The target is a DUF1905 domain-containing protein from Bacteroidota.

Target sequence: MPLVDKTYVLQKFPGKGGWTYAEIAEVKPDSKAWFNWIKVHGFIDDFELKHGRLMPIGNGRMMLPLKAAIRKAIGKEAGDCVRIQLFPNNLPAEIPQELIDCFELEDNRLLGAFNKETANWQHEVVTWIYEAKKEETKAKRIIKIMNYLNDKYLK

Starting minibinder: SLAKILILLFFLRIKRQMTESIENQFEAGEISFEEFQSKMEEVHTKYKDLKRILKKMSDSEAEDFYNKHVKKFQ

Backbone model:
């Protein structure tokens, strides 16, 4: 069952570099302070949103940012109406074998530690690591996550 | 260490290239299913051996290996 399926008017935050977004009033933020966003998937008009996130904008309201690539694909801008259909992204993160191998190389306990984090955290970390354009950047991000897990769960 | 992770990522890239080549050979009918299995097992065994060797390296040995054999392909 979708979280929302309705038409929204796109808005833009004022100022230089402001985001274009839709305010999703029907979805409330998680009460825990360490959640920064709610992971979703669905559609913006005909554009499939595979890995979206809702971000808090204050007063218990959430927003869905629309990146330039999405706006170009659907031919829309601030002031236009878009149909937004969202579902919770509750599927477990798929951990790449490459990352498993890195954990095993450093400390076999790191995979277990990674699995103790929420699925949302796991997905965000994998996405962040693999957004890297250079191998050195990817390796440094992997090391940062291994250090984080070691400090949190293994020390 | 950074060097070890970079070397592992490099080994994984080579493994991927080899497995894709073997998969393409099988899909093209160039090798039997038994040959496909044997070739894939060989690649897996080599990669497992390389991981073992990498795990045993000191950080200094890994940095030397990276600079001599891996850095030029980055």
């Amino acid at each position: 069952m979708p979280l929302v399926d309705k038409t929204y008017v796109l808005q833009k935050f004022p100022g230089k570099g402001g985001w274009t977004y839709a305010e999703i009033a029907e979805v409330k933020p998680d009460s825990k302070a360490w959640f920064n966003w709610i992971k979703v998937h669905g559609f913006i008009d005909d554009f499939e949103l595979k890995h979206g996130r809702l971000m808090p904008i204050g007063n218990g309201r959430m927003m869905l940012p629309l990146k330039a690539a999405i706006r170009k694909a659907i031919g829309k801008e601030a002031g236009d109406c878009v149909r937004i259909q969202l579902f919770p992204n509750n599927l477990p993160a798929e951990i790449p074998q490459e990352l498993i191998d890195c954990f095993e190389l450093e400390d076999n306990r790191l995979l277990g530690a990674f699995n103790k984090e929420t699925a949302n955290w796991q997905h965000e970390v994998v996405t962040w690591i693999y957004e890297a354009k250079k191998e050195e950047t990817k390796a440094k991000r992997i090391i940062k996550i291994m250090n984080y897990l070691n400090d949190k769960y293994l020390k | 260490s950074l060097a070890k992770i970079l070397i592992l990522l490099f080994f994984l890239r080579i493994k991927r290239q080899m497995t894709e080549s073997i998969e393409n050979q099988f899909e093209a009918g160039e090798i039997s299913f038994e040959e496909f299995q044997s070739k894939m097992e060989e690649v897996h065994t080599k990669y497992k051996d390389l991981k073992r060797i990498l795990k045993k390296m000191s950080d200094s040995e890994a940095e030397d290996f990276y600079n001599k054999h891996v850095k030029k392909f980055q």

All structures and binding effects here are computer predictions, not measurements.

The first candidate puts arginine in place of the binder's Ile5 and phenylalanine in place of Leu54. Ile5, on helix 1, nestles among the target's Cys102, Ala139, Ile143 and Met146, while Leu54, on helix 2, meets target Leu105. The predicted effect is strongly negative. No reliable bound arrangement emerges. Forcing a charge into a greasy patch is a likely cause, though the bulkier residue 54 may contribute.

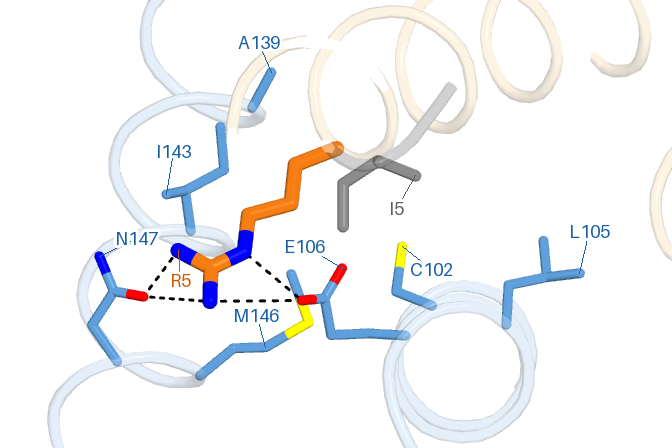
Arginine (orange) in place of Ile5 (gray), with target residues including Cys102, Ala139, Ile143 and Met146 in blue. These views use one predicted model apiece and draw its polar contacts as dashes; the text goes by what most predictions agree on, which may be fewer bonds.

Next comes glutamate in place of Tyr47, a helix 2 residue that touches and hydrogen-bonds to target Asp101. This is a better predicted binder and becomes the reference. Glu47 sits near the similarly charged Asp101, so local chemistry does not explain the gain. New contacts elsewhere may help: binder Lys15 reaches target Trp34, and binder Thr19 and Val43 reach target Phe35.

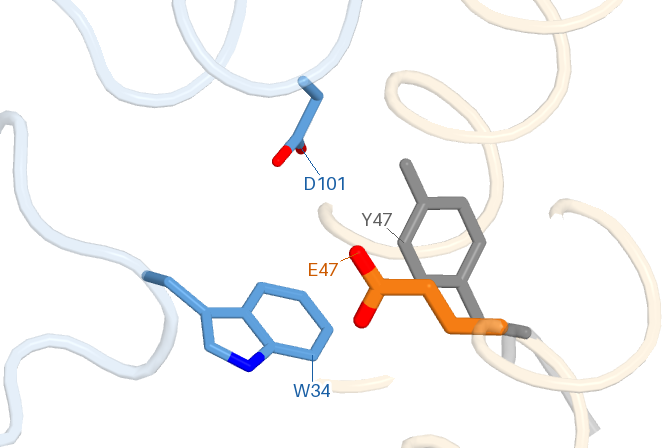
Glutamate in place of Tyr47, with the old binder laid onto the new pose and target Trp34 and Asp101 shown.

With Glu47 kept, tyrosine replaces Leu2 and arginine replaces Lys51. Leu2 lies against the target's Ala139, Lys140 and Ile143, and Lys51 forms a salt bridge with its Asp101. The result is a much poorer predicted binder. Both new residues keep those partners, Tyr2 adding target Glu136 and Arg51 a bridge to target Glu104, while binder Lys15 and Val43 lose their aromatic neighbors. Extra local contacts evidently do not guarantee a better fit.

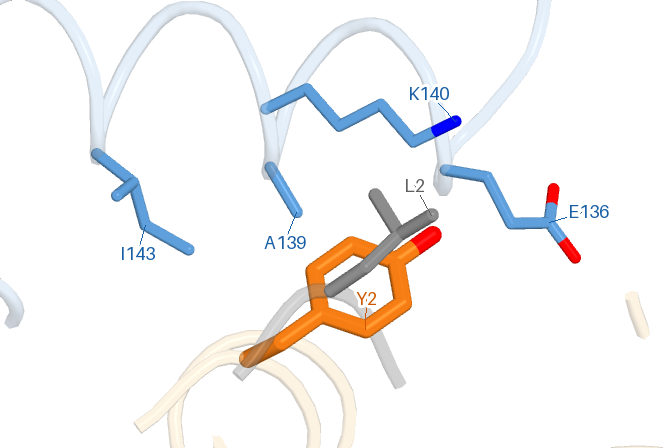
Tyrosine in place of Leu2, beside target Glu136, Ala139, Lys140 and Ile143.

Farther along helix 1, leucine replaces Phe26, which touches target Phe13, and aspartate replaces Glu27, which touches target Gly58. The predicted effect is roughly neutral, and the reference stays. Leu26 meets target Ile57 instead, and Asp27 only grazes target Gly58 and Asn59, suggesting that the original contacts here matter little.

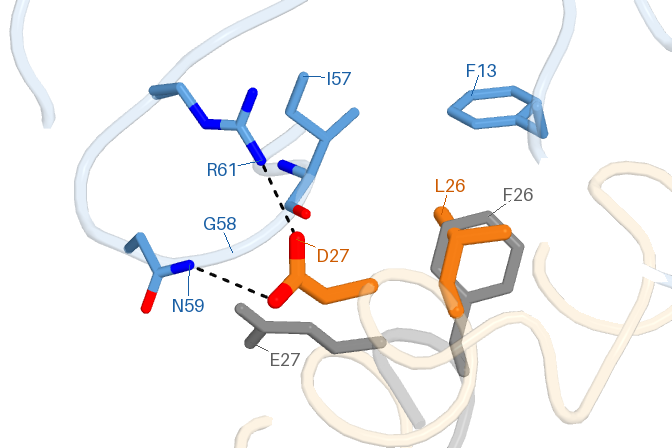
Leucine in place of Phe26 and aspartate in place of Glu27, near target Phe13, Ile57, Gly58 and Asn59.

Another candidate has phenylalanine in place of Leu12, which rests against target Glu98 from helix 1. It is a poorer predicted binder. The ring still reaches Glu98, but the binder shifts, losing contacts with the target's Phe13, Trp34 and Phe35. Perhaps the larger side chain cannot fit without moving the helix.

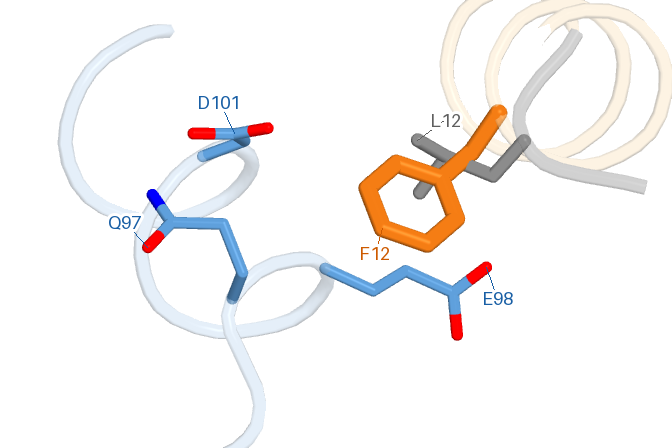
Phenylalanine in place of Leu12, with target Gln97, Glu98 and Asp101.

On helix 2, leucine goes in place of Phe33 and lysine in place of Phe36. Phe33 sits against the target's Trp19, Met55, Met63 and Pro65, while Phe36 brushes its Trp37 and Met55. The predicted effect is positive, and both replacements join Glu47 in the reference. Neither new residue keeps a consistent target contact. The binder shifts, giving up contacts with target Phe13, Trp34 and Phe35, and its Leu9 now reaches target Ile142. Releasing the outlying contacts may let helix 1 settle more snugly, though neither replacement can be credited alone.

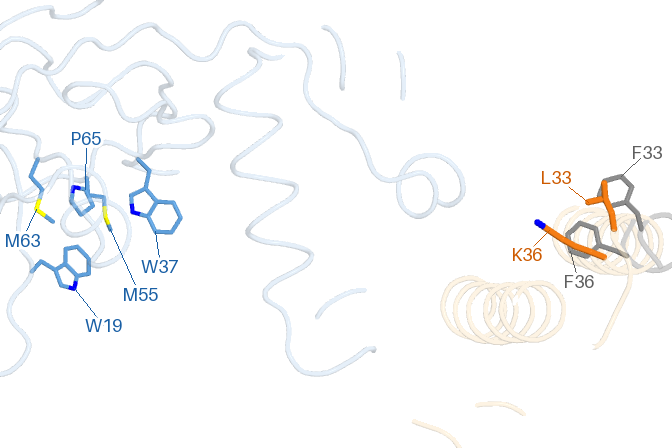
Leucine in place of Phe33 and lysine in place of Phe36, with target Trp19, Trp37, Met55, Met63 and Pro65.

Methionine now replaces Lys4, and glutamate replaces Lys55. Lys4 skims target Leu105, while Lys55 leans on it. This candidate is a far poorer predicted binder. Both new side chains make only glancing contact with Leu105. The surrounding target surface is acidic, so turning a positive charge negative and removing another plausibly costs electrostatic attraction.

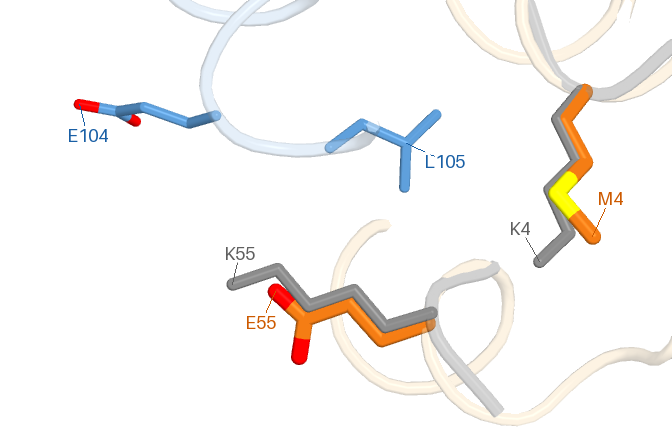
Methionine in place of Lys4 and glutamate in place of Lys55, near target Glu104 and Leu105.

Phenylalanine in place of Leu12 returns on the current reference, where the leucine touches target Glu98 and Asp101. The predicted effect is again negative. Phe12 keeps both neighbors, but binder Ile5 loses target Ile143, binder Leu8 loses target Leu105, and a salt bridge from binder Arg13 to target Glu135 breaks. The ring seems to disturb the fit along the helix.

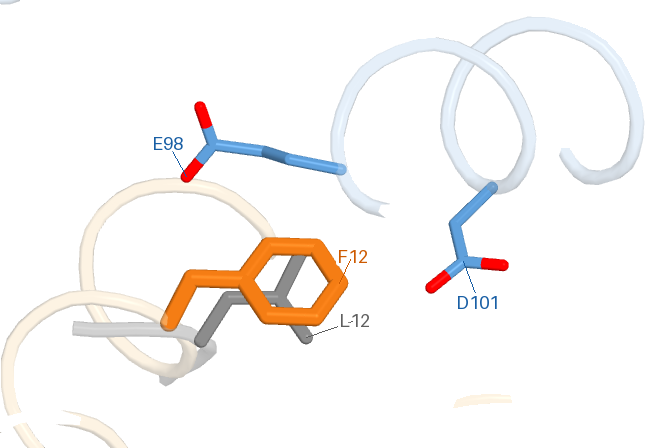
Phenylalanine in place of Leu12, beside target Glu98 and Asp101.

The same Leu12 replacement is then paired with methionine in place of Leu9, which lies among the target's Glu98, Lys138, Ala139 and Ile142. Together they give a poorer predicted binder. On the target, Met9 trades Ile142 for Glu135, and Phe12 trades Asp101 for Gln97. Binder Arg16 loses its bridge to Glu98, and binder Leu54 and Lys55 leave target Leu105. Since Phe12 is unfavorable alone, methionine's own effect is unclear.

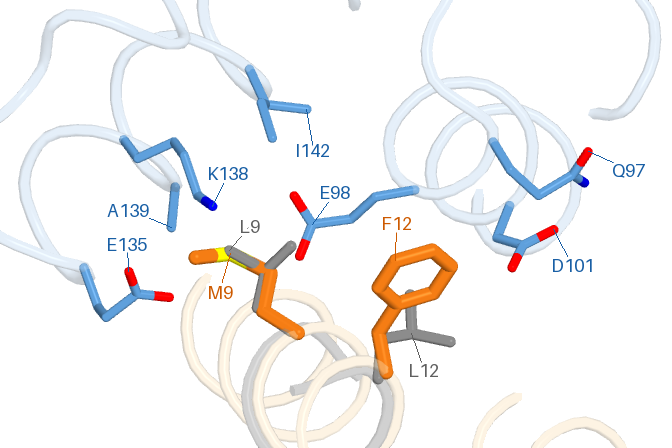
Methionine in place of Leu9 and phenylalanine in place of Leu12, with target residues including Gln97, Glu98, Glu135 and Ile142.

Phenylalanine goes in place of Lys4, at the fringe of target Leu105. The predicted effect is negative. The ring makes no firmer contact, although binder Lys55 gains a hydrogen bond to the backbone of target Glu104. Lysine's charge may be more useful beside this acidic surface than a hydrophobic group with little to cover.

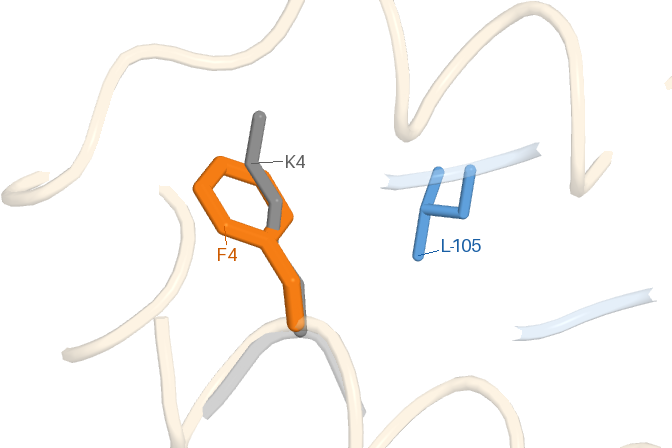
Phenylalanine in place of Lys4, near target Leu105.

Valine replaces Ile14, which has no consistent target partner, and proline replaces Lys51, which bridges to target Asp101. A much poorer predicted binder results. Val14 remains out of contact, while Pro51 loses the bridge and merely brushes target Leu105. Proline is the likelier culprit, since it removes a charge and can distort helix 2.

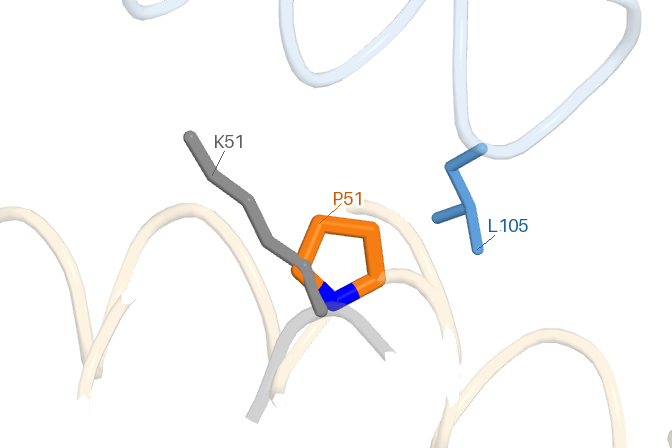
Proline in place of Lys51, with the old binder laid onto the new pose and target Leu105 shown.

The next candidate has isoleucine in place of Thr19 and aspartate in place of Lys39, neither of which steadily touches the target in the reference. Its predicted effect is negative. The new residues also stay clear, yet binder Arg13 loses its bridge to target Glu135. The contacts offer no direct explanation.

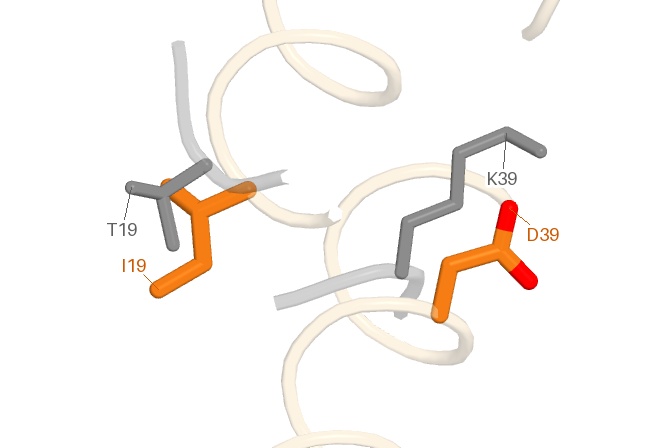
Isoleucine in place of Thr19 and aspartate in place of Lys39, with no target residue close enough to draw.

Lysine replaces Ser1, which makes a backbone hydrogen bond with target Glu106, and valine replaces Leu8, which covers the target's Asp101, Cys102 and Leu105. This is a far poorer predicted binder. Lys1 bridges to Glu106, touches target Ile143 and hydrogen-bonds to target Asn147. Val8, however, scarcely reaches Cys102 and Leu105, and binder Leu54 also loses Leu105. The lost packing probably outweighs the gains at the tip.

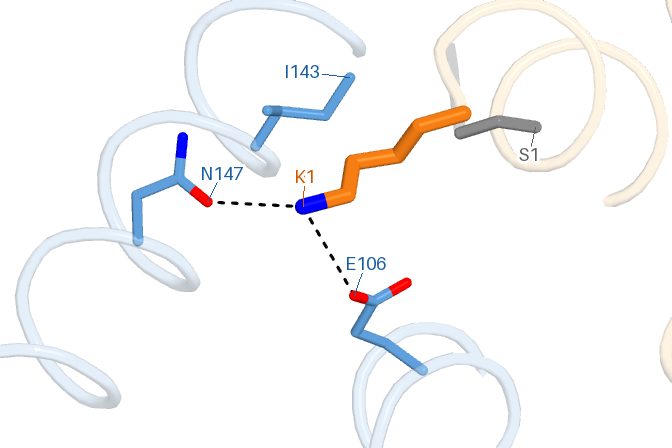
Lysine in place of Ser1, with target Glu106, Ile143 and Asn147.

Asparagine in place of Leu8 and serine in place of Leu9 alter neighbors that together span the target from Leu105 to Ile142. The predicted effect is strongly negative. Asn8 hydrogen-bonds to target Asp101, and Ser9 to target Glu98 and Glu135. Binder Ile5 exchanges target Met146 for Ile142, and the Arg16 bridge disappears. Hydrogen bonds, which compete with water, appear to be poor substitutes for buried leucines.

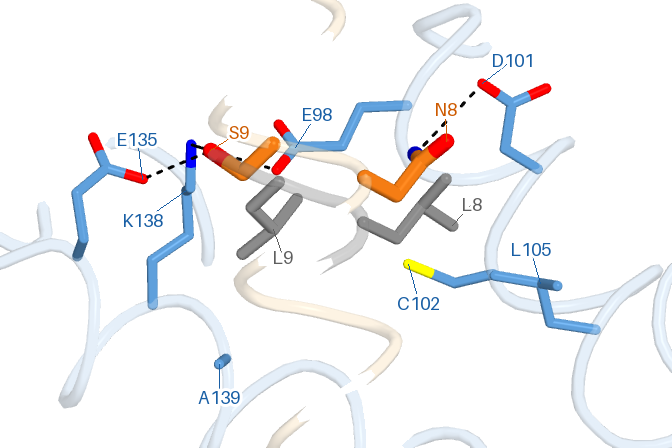
Asparagine in place of Leu8 and serine in place of Leu9, with target residues including Glu98, Asp101, Leu105 and Glu135.

Histidine replaces Leu9, wedged between target Glu98 and the helix bearing Ile142, while isoleucine replaces Leu54 against target Leu105. The candidate is a much poorer predicted binder. Ile54 keeps its contact. His9 touches target Glu98 and Cys102 but abandons Lys138, Ala139 and Ile142, and binder Arg16 loses its bridge. That points to the polar ring as the likelier problem.

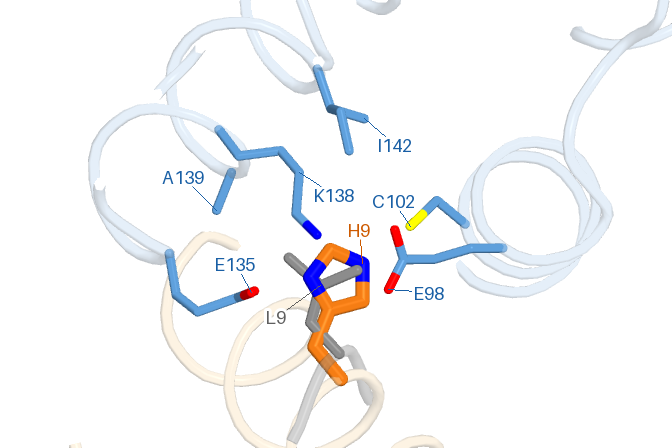
Histidine in place of Leu9, among target residues including Glu98, Cys102, Lys138, Ala139 and Ile142.

Tyrosine goes in place of Lys4, which grazes target Leu105, and histidine in place of Ile5, which sits among target Cys102, Ala139, Ile143 and Met146. The predicted effect is sharply negative. The binder can no longer be placed with confidence. As with arginine, a polar residue at position 5 probably suits this patch badly, though losing Lys4 may also hurt.

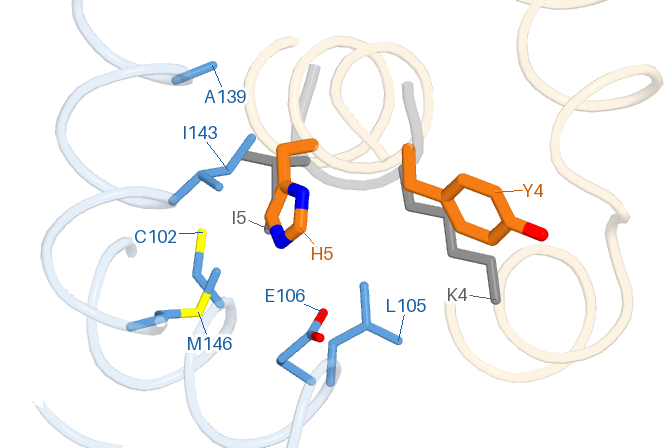
Tyrosine in place of Lys4 and histidine in place of Ile5, with target residues including Cys102, Leu105, Ile143 and Met146.

The best design overall has glutamate in place of Tyr47, leucine in place of Phe33 and lysine in place of Phe36. It is a much better predicted binder than the start, with a confidently modelled interface.

Final sequence: SLAKILILLFFLRIKRQMTESIENQFEAGEISLEEKQSKMEEVHTKEKDLKRILKKMSDSEAEDFYNKHVKKFQ

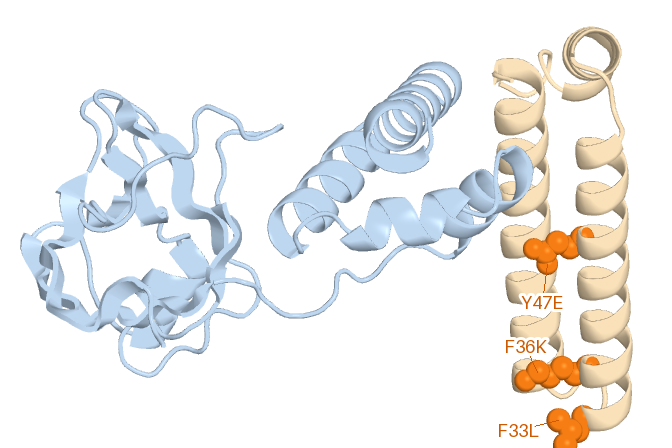
The final complex, with the target pale blue, the binder pale orange and the replaced side chains Leu33, Lys36 and Glu47 as orange spheres.

For this target, the predictions favor an aliphatic face on helix 1. The binder's Leu2, Ile5, Leu6, Leu8, Leu9 and Leu12 cover the target helices around Cys102, Leu105, Ala139, Ile142 and Ile143, supported by binder Leu54 and Lys55. Positive side chains suit the acidic rim: binder Arg13, Arg16 and Lys51 pair with target Glu135, Glu98 and Asp101, respectively, and Lys4 seems worth keeping. Aromatic residues appear dispensable at binder positions 33, 36 and 47, and Glu47 shows that charge matching is not an absolute rule.

The predictions disfavor phenylalanine at 4 or 12. On the less certain evidence of paired replacements, they also argue against polar or shortened side chains at 5, 8 and 9, proline at 51 and a negative charge at 55.